# A nanobody against an Oikopleura dioica HMG box protein

The starting design was a 113-residue nanobody, modelled with its CDR2 loop against the helices of an HMG box domain-containing protein from Oikopleura dioica. Structures and outcomes were all computed, with each effect judged by comparing predicted interfaces and nothing measured.

Target sequence: MGRAKKDPNAPKRPQTAFFLFAADNRADAKKCLPEGSRVSEVAKKLGVMWKEVDAKTKEKYQSQAEENKAKYAEEMEAYRNSQAVTANDSE

Starting design: QVQLQESGGGLVQPGGSLRLSCAASGTTVSTHVMGWYRQAPGKERELVASILSKGFTLYAESVEGRFTISRDNVKNTLYLQMNSLKPEDTAMYYCRDFDTNSWGQGTQVTVSS

The two are predicted to dock like this:
């Protein structure tokens, strides 16, 4: 596990399939819970929903997560190259 | 101006099936968070099924695998298919639109021998 998030210019880690699903549905899930429900209770509901999601929908979020992961890998390569150039400040 | 009207309740034997309907006007079932609640005599009203704006569903444990919530966007109608009914499912069933905080008047479901 990295503690590499010290550089604000570094690419952000991509969200997992579940996090993408949760982001799409968090507001709606809160509506189905009593007013003032804790964040952890909302997250539990989203987790239950995610377990019951059909395979087609789960594959959609997994594909999006894989695309974001590939994009992150490209961005990290570019970021590493910019760090190498900065570190090799010589003619 | 939002009106929700439930129908389809009735008397049914244990193991039977019913389909509840909630016809909506003044609101849009297809884009709102919608749900079915029930209230048995002497008990608090409980949420049994909900369908979120993107179509994902939640169920109470007591009805999981037996009840199915769905909607028809053309008819602007919410449904609850209830299979394998048990005496403990006996209750007044209410349709709710969570986005407008609107309720129907209810339809009675009685499961008895």
């Amino acid at each position: 596990m990295g503690r590499a998030k010290k550089d604000p210019n570094a690419p952000k880690r991509p969200q997992t399939a579940f996090f993408l699903f949760a982001a799409d549905n968090r507001a709606d899930a809160k509506k189905c819970l009593p007013e003032g429900s804790r964040v952890s209770e909302v997250a539990k509901k989203l987790g239950v929903m995610w377990k019951e999601v059909d395979a087609k929908t789960k594959e959609k979020y997994q594909s999006q997560a894989e695309e974001n992961k590939a994009k992150y890998a490209e961005e990290m390569e570019a970021y590493r190259n910019s760090q190498a150039v900065t570190a090799n400040d010589s003619e | 101006q939002v009106q929700l009207q439930e129908s389809g309740g009735g008397l049914v034997q244990p193991g039977g099936s019913l389909r509840l309907s909630c016809a909506a006007s003044g609101t849009t079932v297809s884009t709102h968070v919608m749900g079915w609640y029930r209230q048995a005599p002497g008990k608090e009203r409980e949420l049994v099924a909900s369908i979120l704006s993107k179509g994902f569903t939640l169920y109470a444990e007591s009805v999981e695998g037996r009840f199915t919530i769905s909607r028809d966007n053309v008819k602007n109608t919410l449904y609850l298919q209830m299979n394998s009914l048990k005496p403990e499912d006996t209750a007044m069933y209410y349709c709710r639109d969570f986005d407008t905080n609107s309720w129907g008047q209810g339809t009675q479901v009685t499961v008895s021998s």

Numbering runs sequentially along each chain rather than following an antibody scheme, and all mutations were in the binder. Its Phe56, Leu52 and Leu58 gathered around target Met49, while its Ser53 hydrogen-bonded to target Asp28. From CDR1 and CDR3, binder Val33, Phe98 and Asp99 converged on target Lys31.

## CDR2 and the surface around target Met49

Round 1 combined p.Leu52His, p.Ser53Asn and p.Phe56Leu. Leu52 had touched target Asp28 and Met49, Ser53 had bonded to that aspartate, and Phe56 had lain against target Phe21, Asn25, Met49, Val53 and Thr57. Under these mutations, predicted binding was far worse. No reliable pose emerged, and the damage could not be assigned to any one change.

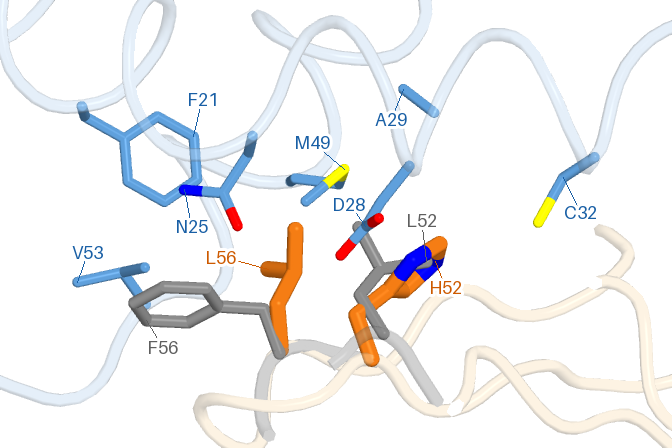
Mutations p.Phe56Leu and p.Leu52His overlaid on the earlier pose near target Phe21, Asp28 and Met49, with old side chains gray, new ones orange and target residues blue. Each close-up shows one of several predicted models, with close polar atoms joined by dashes; the text goes by what most predictions agree on, which may be fewer bonds.

Round 2 paired p.Leu58Phe, at a contact with target Met49, with p.Asp99His, at the salt bridge to target Lys31. The pair probably impaired binding severely, and the model could not place the binder with confidence. Added bulk and the lost negative charge were both plausible causes.

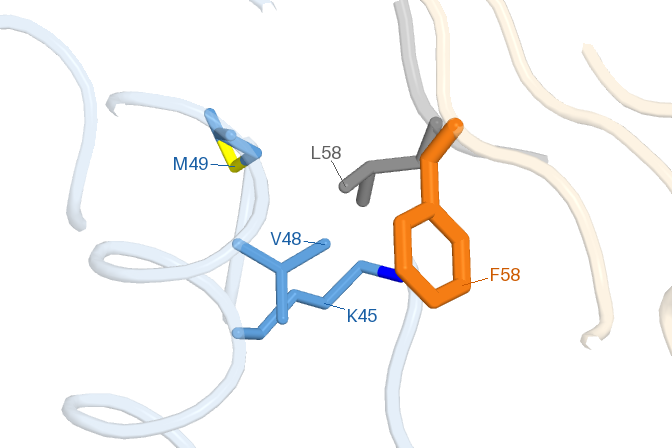
Mutation p.Leu58Phe beside target Lys45, Val48 and Met49.

Round 3 tested p.Phe56Asn alone, replacing the ring that spanned the patch from target Phe21 to Thr57. In summary, it was a predicted setback. Asn56 still touched target Phe21 and Met49 and hydrogen-bonded to Asn25, but no longer reached Val53 or Thr57. Binder Lys54 also left target Asp24. The new bond apparently did not repay the lost nonpolar packing.

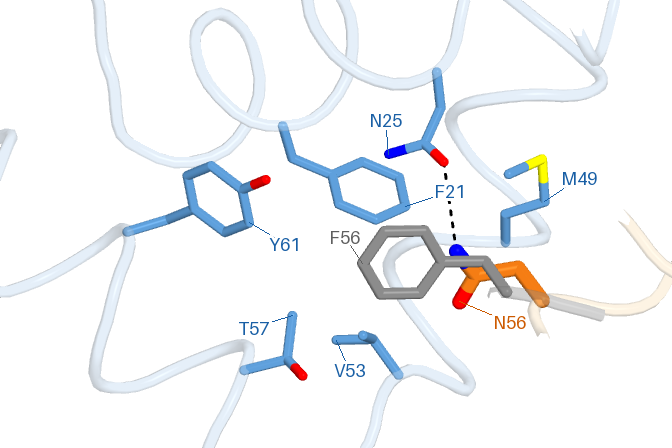
Mutation p.Phe56Asn among target Phe21, Asn25, Met49 and Val53.

Round 4 introduced p.Lys54Leu, where the lysine had rested against target Asp24. This left the predicted hold on the target tighter, and the variant became the running best. Leu54 kept that contact, and binder Leu52 gained one with target Ala29. The lysine had formed no salt bridge, so leucine may have supplied similar packing without the cost of partly burying a charge.

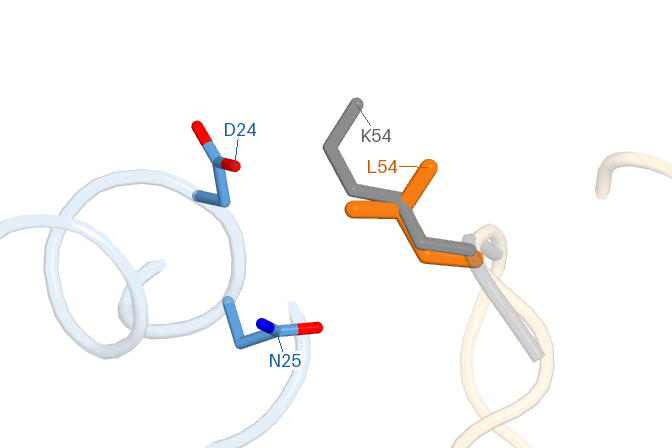
Mutation p.Lys54Leu beside target Asp24 and Asn25.

Round 5 brought p.Leu52His and p.Phe56Trp to the residues flanking target Met49, with Leu52 also touching target Asp28 and Ala29. Under this pair, modelled binding was much worse, with no dependable pose. A polar ring in place of leucine, or the larger indole, may have fitted poorly.

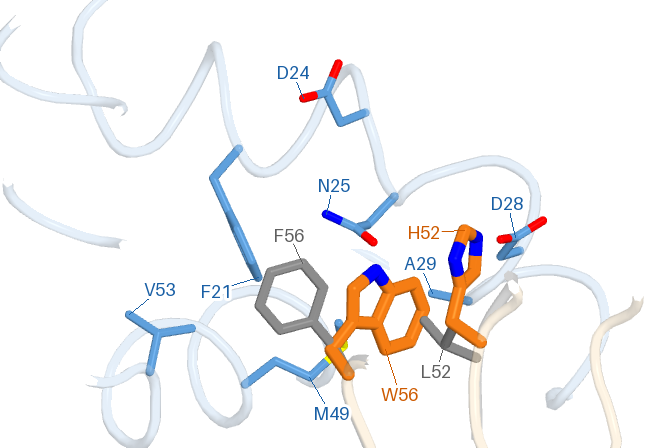
Mutations p.Phe56Trp and p.Leu52His overlaid on the earlier pose near target Phe21, Asp28 and Met49.

## The helix bearing target Asp28 and Lys31

Round 6 combined p.Val33Tyr and p.Asp99Gln. The valine had nestled against target Asp28 and Lys31, and the aspartate had paired with that lysine. These mutations probably weakened binding greatly, and the binder's placement became uncertain. Tyrosine may have crowded the helix, while glutamine could not offer a countercharge.

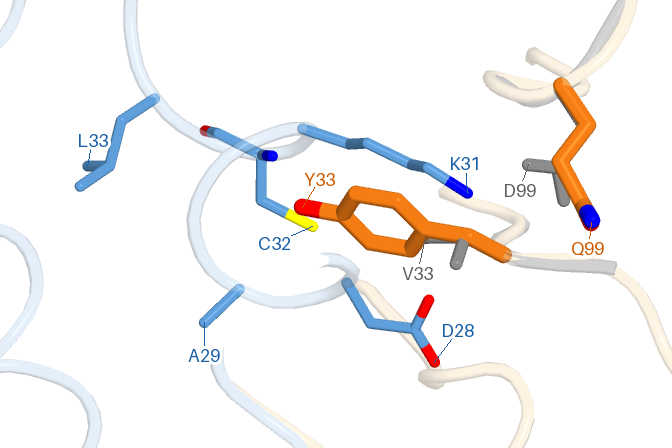
Mutations p.Val33Tyr and p.Asp99Gln overlaid on the earlier pose near target Asp28, Lys31 and Cys32.

Round 7 made p.Leu52Ala, p.Ser53Thr and p.Phe98Val. The first two sites had met target Asp28, while Phe98 had covered target Lys31 and Cys32. The overall result was a large predicted setback. Ala52 only grazed target Cys32, Thr53 kept a side-chain bond to Asp28 but lost the backbone one, and Val98 touched only Lys31. The binder shifted toward target Cys32 and Pro34, giving up contacts with Asp24, Asn25 and Thr57. Shrinking the hydrophobic side chains may have let it slide.

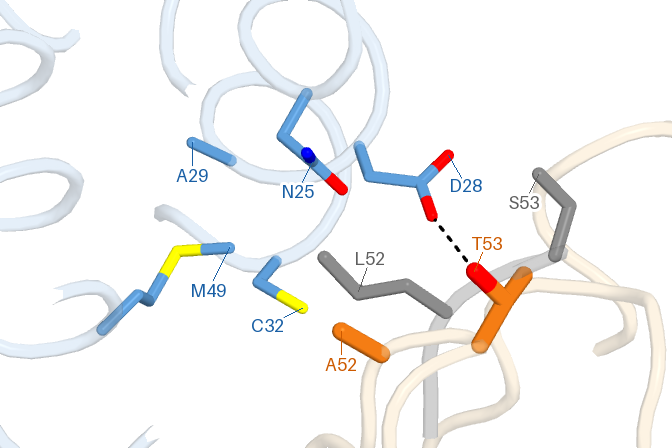
Mutations p.Leu52Ala and p.Ser53Thr near target Asp28, Cys32 and Met49.

Round 8 applied p.Val33Asn and p.Asp99Asn to two partners of target Lys31. They left the computed hold far looser than in the running best. Asn33 moved onto target Cys32, and Asn99 found no lasting partner. The pose again slid toward target Pro34, separating binder Ser53 from target Asp28 and binder Leu52 from target Met49. The contacts around the lysine seemed to help position CDR2 as well.

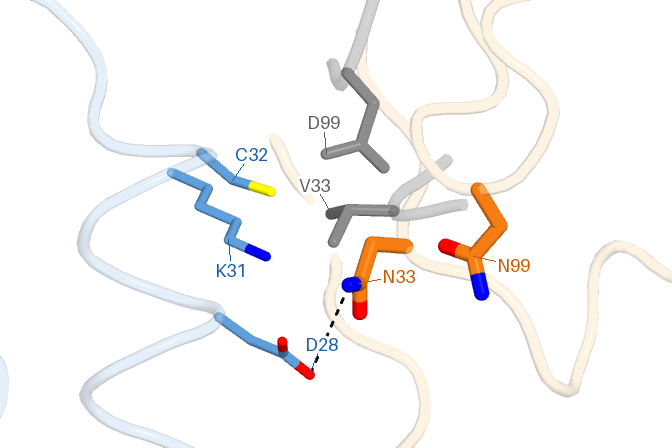
Mutations p.Val33Asn and p.Asp99Asn near target Asp28, Lys31 and Cys32.

## Target Met49 and the neighbouring charges

Round 9 tried p.Leu52Arg and p.Leu58His. Both leucines had touched target Met49, with Leu58 by then also meeting target Cys32. Under these mutations, expected binding was far worse, and no credible pose was found. Charged or polar groups likely suited this sulfur-rich, nonpolar surface poorly.

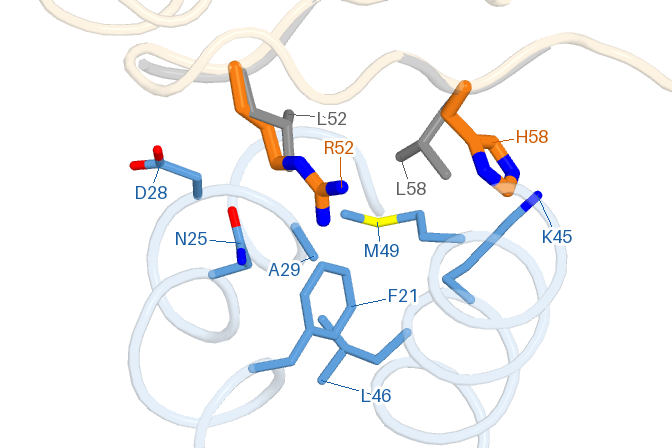
Mutations p.Leu52Arg and p.Leu58His overlaid on the earlier pose near target Asp28, Lys45 and Met49.

Round 10 lengthened the acidic partner of target Lys31 with p.Asp99Glu. This probably made little difference to binding, and the running best stood. Glu99 preserved the salt bridge but came close to the like charge of target Asp28, and binder Val33 lost touch with the lysine. Keeping the charge appeared sufficient, with nothing gained from extra reach.

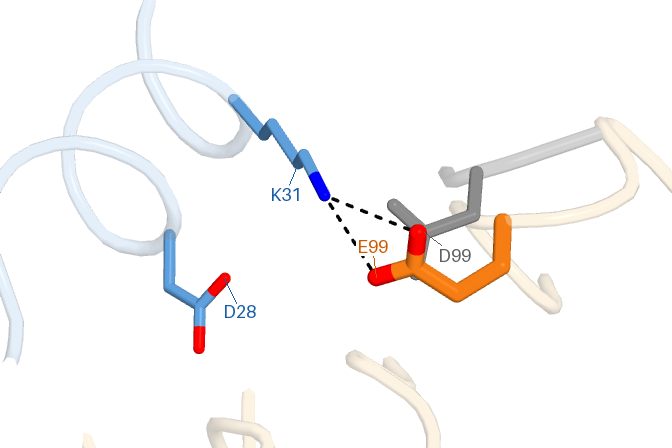
Mutation p.Asp99Glu beside target Asp28 and Lys31.

Round 11 exchanged two aromatic rings through p.Phe56Met and p.Phe98Asp, the former on the patch around target Phe21 and the latter over target Lys31 and Cys32. In summary, the pair was a major predicted setback, lacking a trustworthy pose. Aspartate might have complemented the lysine, but it sacrificed nonpolar cover and added charge near target Asp28. The methionine's share was unclear.

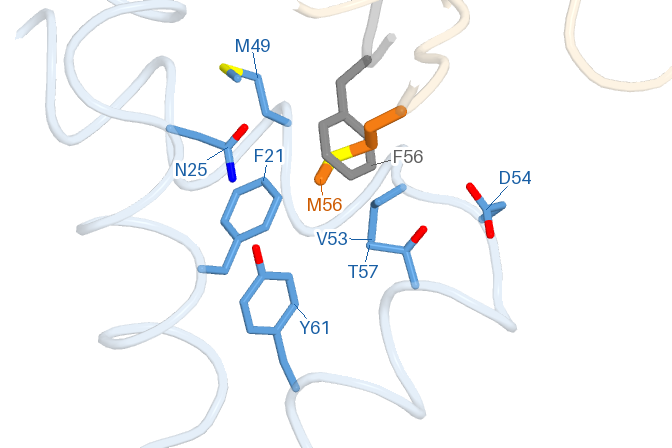
Mutation p.Phe56Met near target Phe21, Met49 and Val53.

Round 12 combined p.Ser53Asn, p.Leu54Thr and p.Phe98Arg, whose original residues had met target Asp28, Asp24 and the Lys31–Cys32 pair, respectively. The predicted hold was much looser, and the model settled on no firm arrangement. Arginine may have repelled the lysine, or asparagine may have disturbed the serine's bonding geometry.

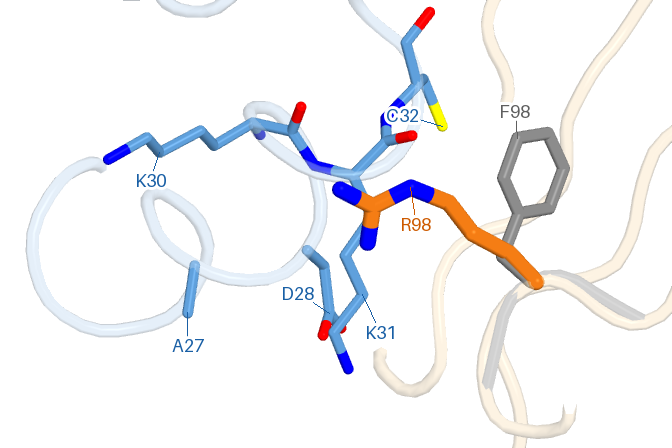
Mutation p.Phe98Arg overlaid on the earlier pose near target Asp28, Lys31 and Cys32.

Round 13 joined p.Leu52Val, at the contact with target Asp28, Ala29 and Met49, to p.Asp99Glu at the salt bridge. Under the pair, computed binding was far worse. Val52 lost only target Ala29, while Glu99 again bridged to target Lys31 close to Asp28. Since p.Asp99Glu alone had been neutral, suspicion fell on the shorter valine or the combination, though the contacts did not explain so large a drop.

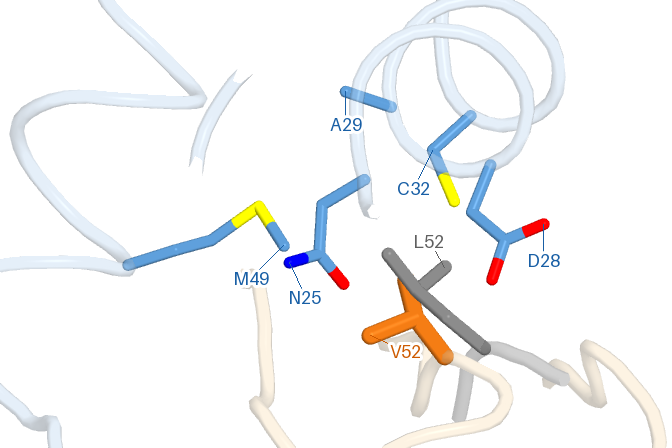
Mutation p.Leu52Val near target Asp28, Ala29 and Met49.

Round 14 made p.Leu54Ile, p.Leu58Phe and p.Asp99Asn, altering contacts with target Asp24, with Cys32 and Met49, and with Lys31, respectively. The set probably harmed binding badly, and no convincing pose remained. As in round 2, a ring at binder position 58 accompanied loss of the salt bridge, so their effects could not be separated.

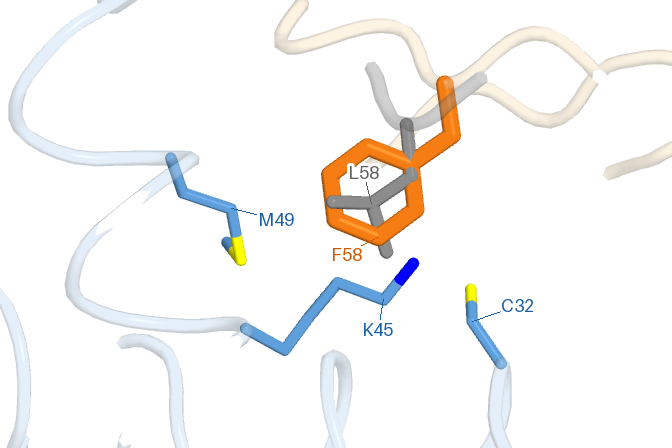
Mutation p.Leu58Phe near target Cys32, Lys45 and Met49.

## CDR2 and the target segment from Glu52 to Tyr61

Round 15 paired p.Phe56Ile with p.Thr57Leu. The phenylalanine had covered the patch around target Phe21, whereas the binder's threonine had merely brushed target Met49. The net result was a predicted improvement, carried forward as the running best. Ile56 retained only target Phe21 and Thr57, but Leu57 lay against target Asp54 and formed backbone hydrogen bonds with it. Binder Leu58 also gained target Glu52 and Val53, although binder Leu54 left target Asp24. Closer pairing with the target loop may have outweighed the losses, but neither mutation was tested alone.

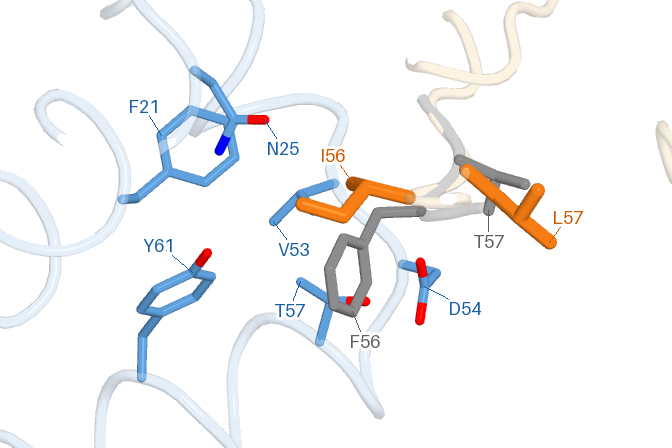
Mutations p.Phe56Ile and p.Thr57Leu near target Phe21, Val53 and Asp54, with the old binder overlaid on the new pose.

Round 16 combined p.Ser50Met, p.Ile56Phe and p.Tyr59Gly. Ser50 had lacked a stable partner, Ile56 had touched target Phe21 and Thr57, and Tyr59 had paired backbones with target Glu52. Together they left the predicted hold tighter, giving a new running best. Met50 reached target Cys32, and the restored Phe56 lay against target Asn25, Thr57 and Tyr61. Gly59 kept the backbone bond, which needed no side chain. Added nonpolar packing was a plausible reason, with the credit shared uncertainly.

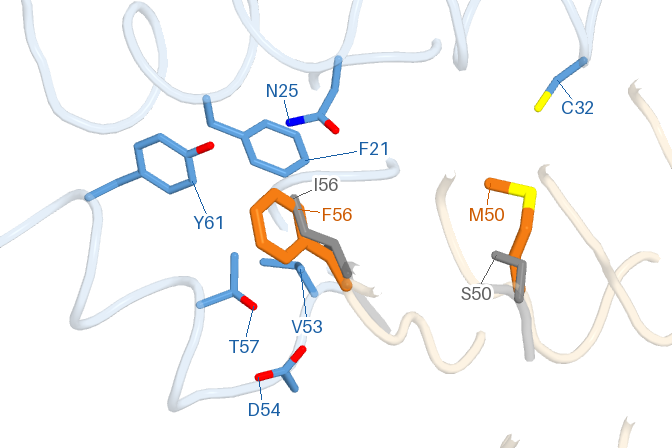
Mutations p.Ile56Phe and p.Ser50Met near target Asn25, Cys32, Thr57 and Tyr61.

Round 17 introduced p.Val33Tyr, p.Leu52Tyr and p.Phe56His. The old residues had touched target Asp28 and Lys31, Met49, and the Asn25–Thr57–Tyr61 patch, respectively. Under these mutations, modelled binding was much worse and the pose was unresolved. The tyrosines may have been too bulky, and histidine offered a more polar ring.

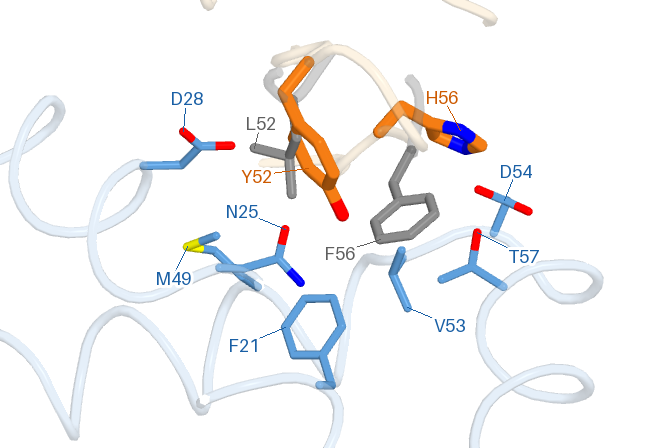
Mutations p.Leu52Tyr and p.Phe56His overlaid on the earlier pose near target Asn25, Met49 and Thr57.

Round 18 tried p.Val33Pro and p.Ser53Asn, both at contacts with target Asp28, together with p.Gly59Ser at the backbone bond to target Glu52. They probably impaired binding heavily, leaving no well-supported pose. Proline may have distorted CDR1, and asparagine may have been too large for the serine's place.

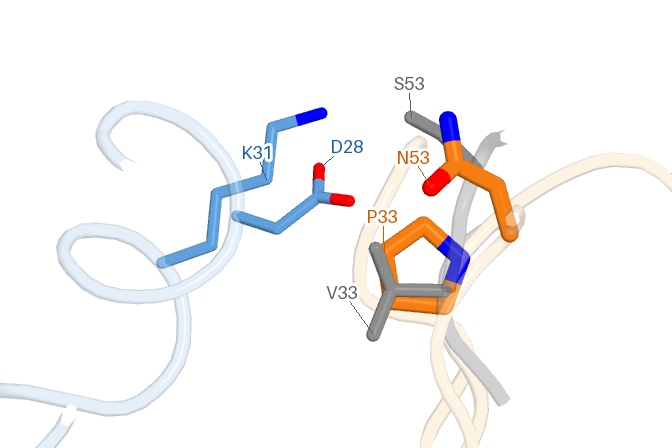
Mutations p.Val33Pro and p.Ser53Asn overlaid on the earlier pose near target Asp28 and Lys31.

## The interface as a whole

The best design came from round 16 and carried p.Ser50Met, p.Lys54Leu, p.Thr57Leu and p.Tyr59Gly, with Phe56 restored. Its interface was confidently modelled, and its predicted binding was far better than that of the starting design.

Final design: QVQLQESGGGLVQPGGSLRLSCAASGTTVSTHVMGWYRQAPGKERELVAMILSLGFLLGAESVEGRFTISRDNVKNTLYLQMNSLKPEDTAMYYCRDFDTNSWGQGTQVTVSS

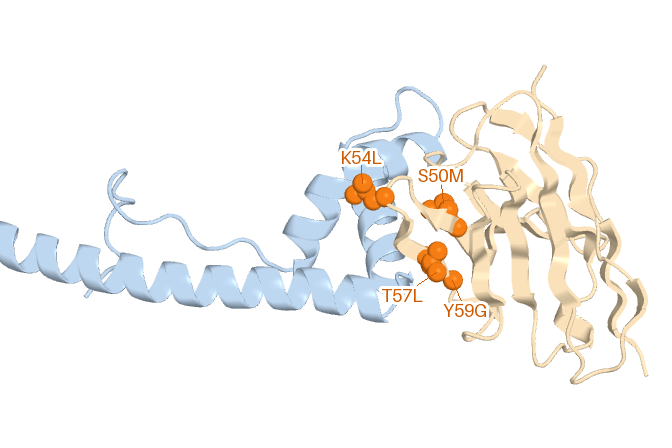
The final complex, with the target pale blue, the binder pale orange and side chains differing from the start as orange spheres.

Along the helix bearing target Asp28, Lys31 and Cys32, the predictions favored a compact hydrophobe at binder position 33, serine at 53, phenylalanine at 98 and an acid at 99. Around target Cys32 and Met49, they favored aliphatic packing from binder Met50, Leu52 and Leu58. Position 56 suited a sizeable hydrophobe, while binder Leu57 and Gly59 paired backbones with target Asp54 and Glu52. Leucine was preferred to lysine at binder position 54, although it no longer touched the target in the final model.

The predictions argued against asparagine at binder position 56, and against combinations that replaced Val33, Leu52 or Ser53, enlarged Leu58, put a charge at 98 or removed the one at 99. Those combined changes were not tested singly, so they remained cautions about each position rather than firm rules.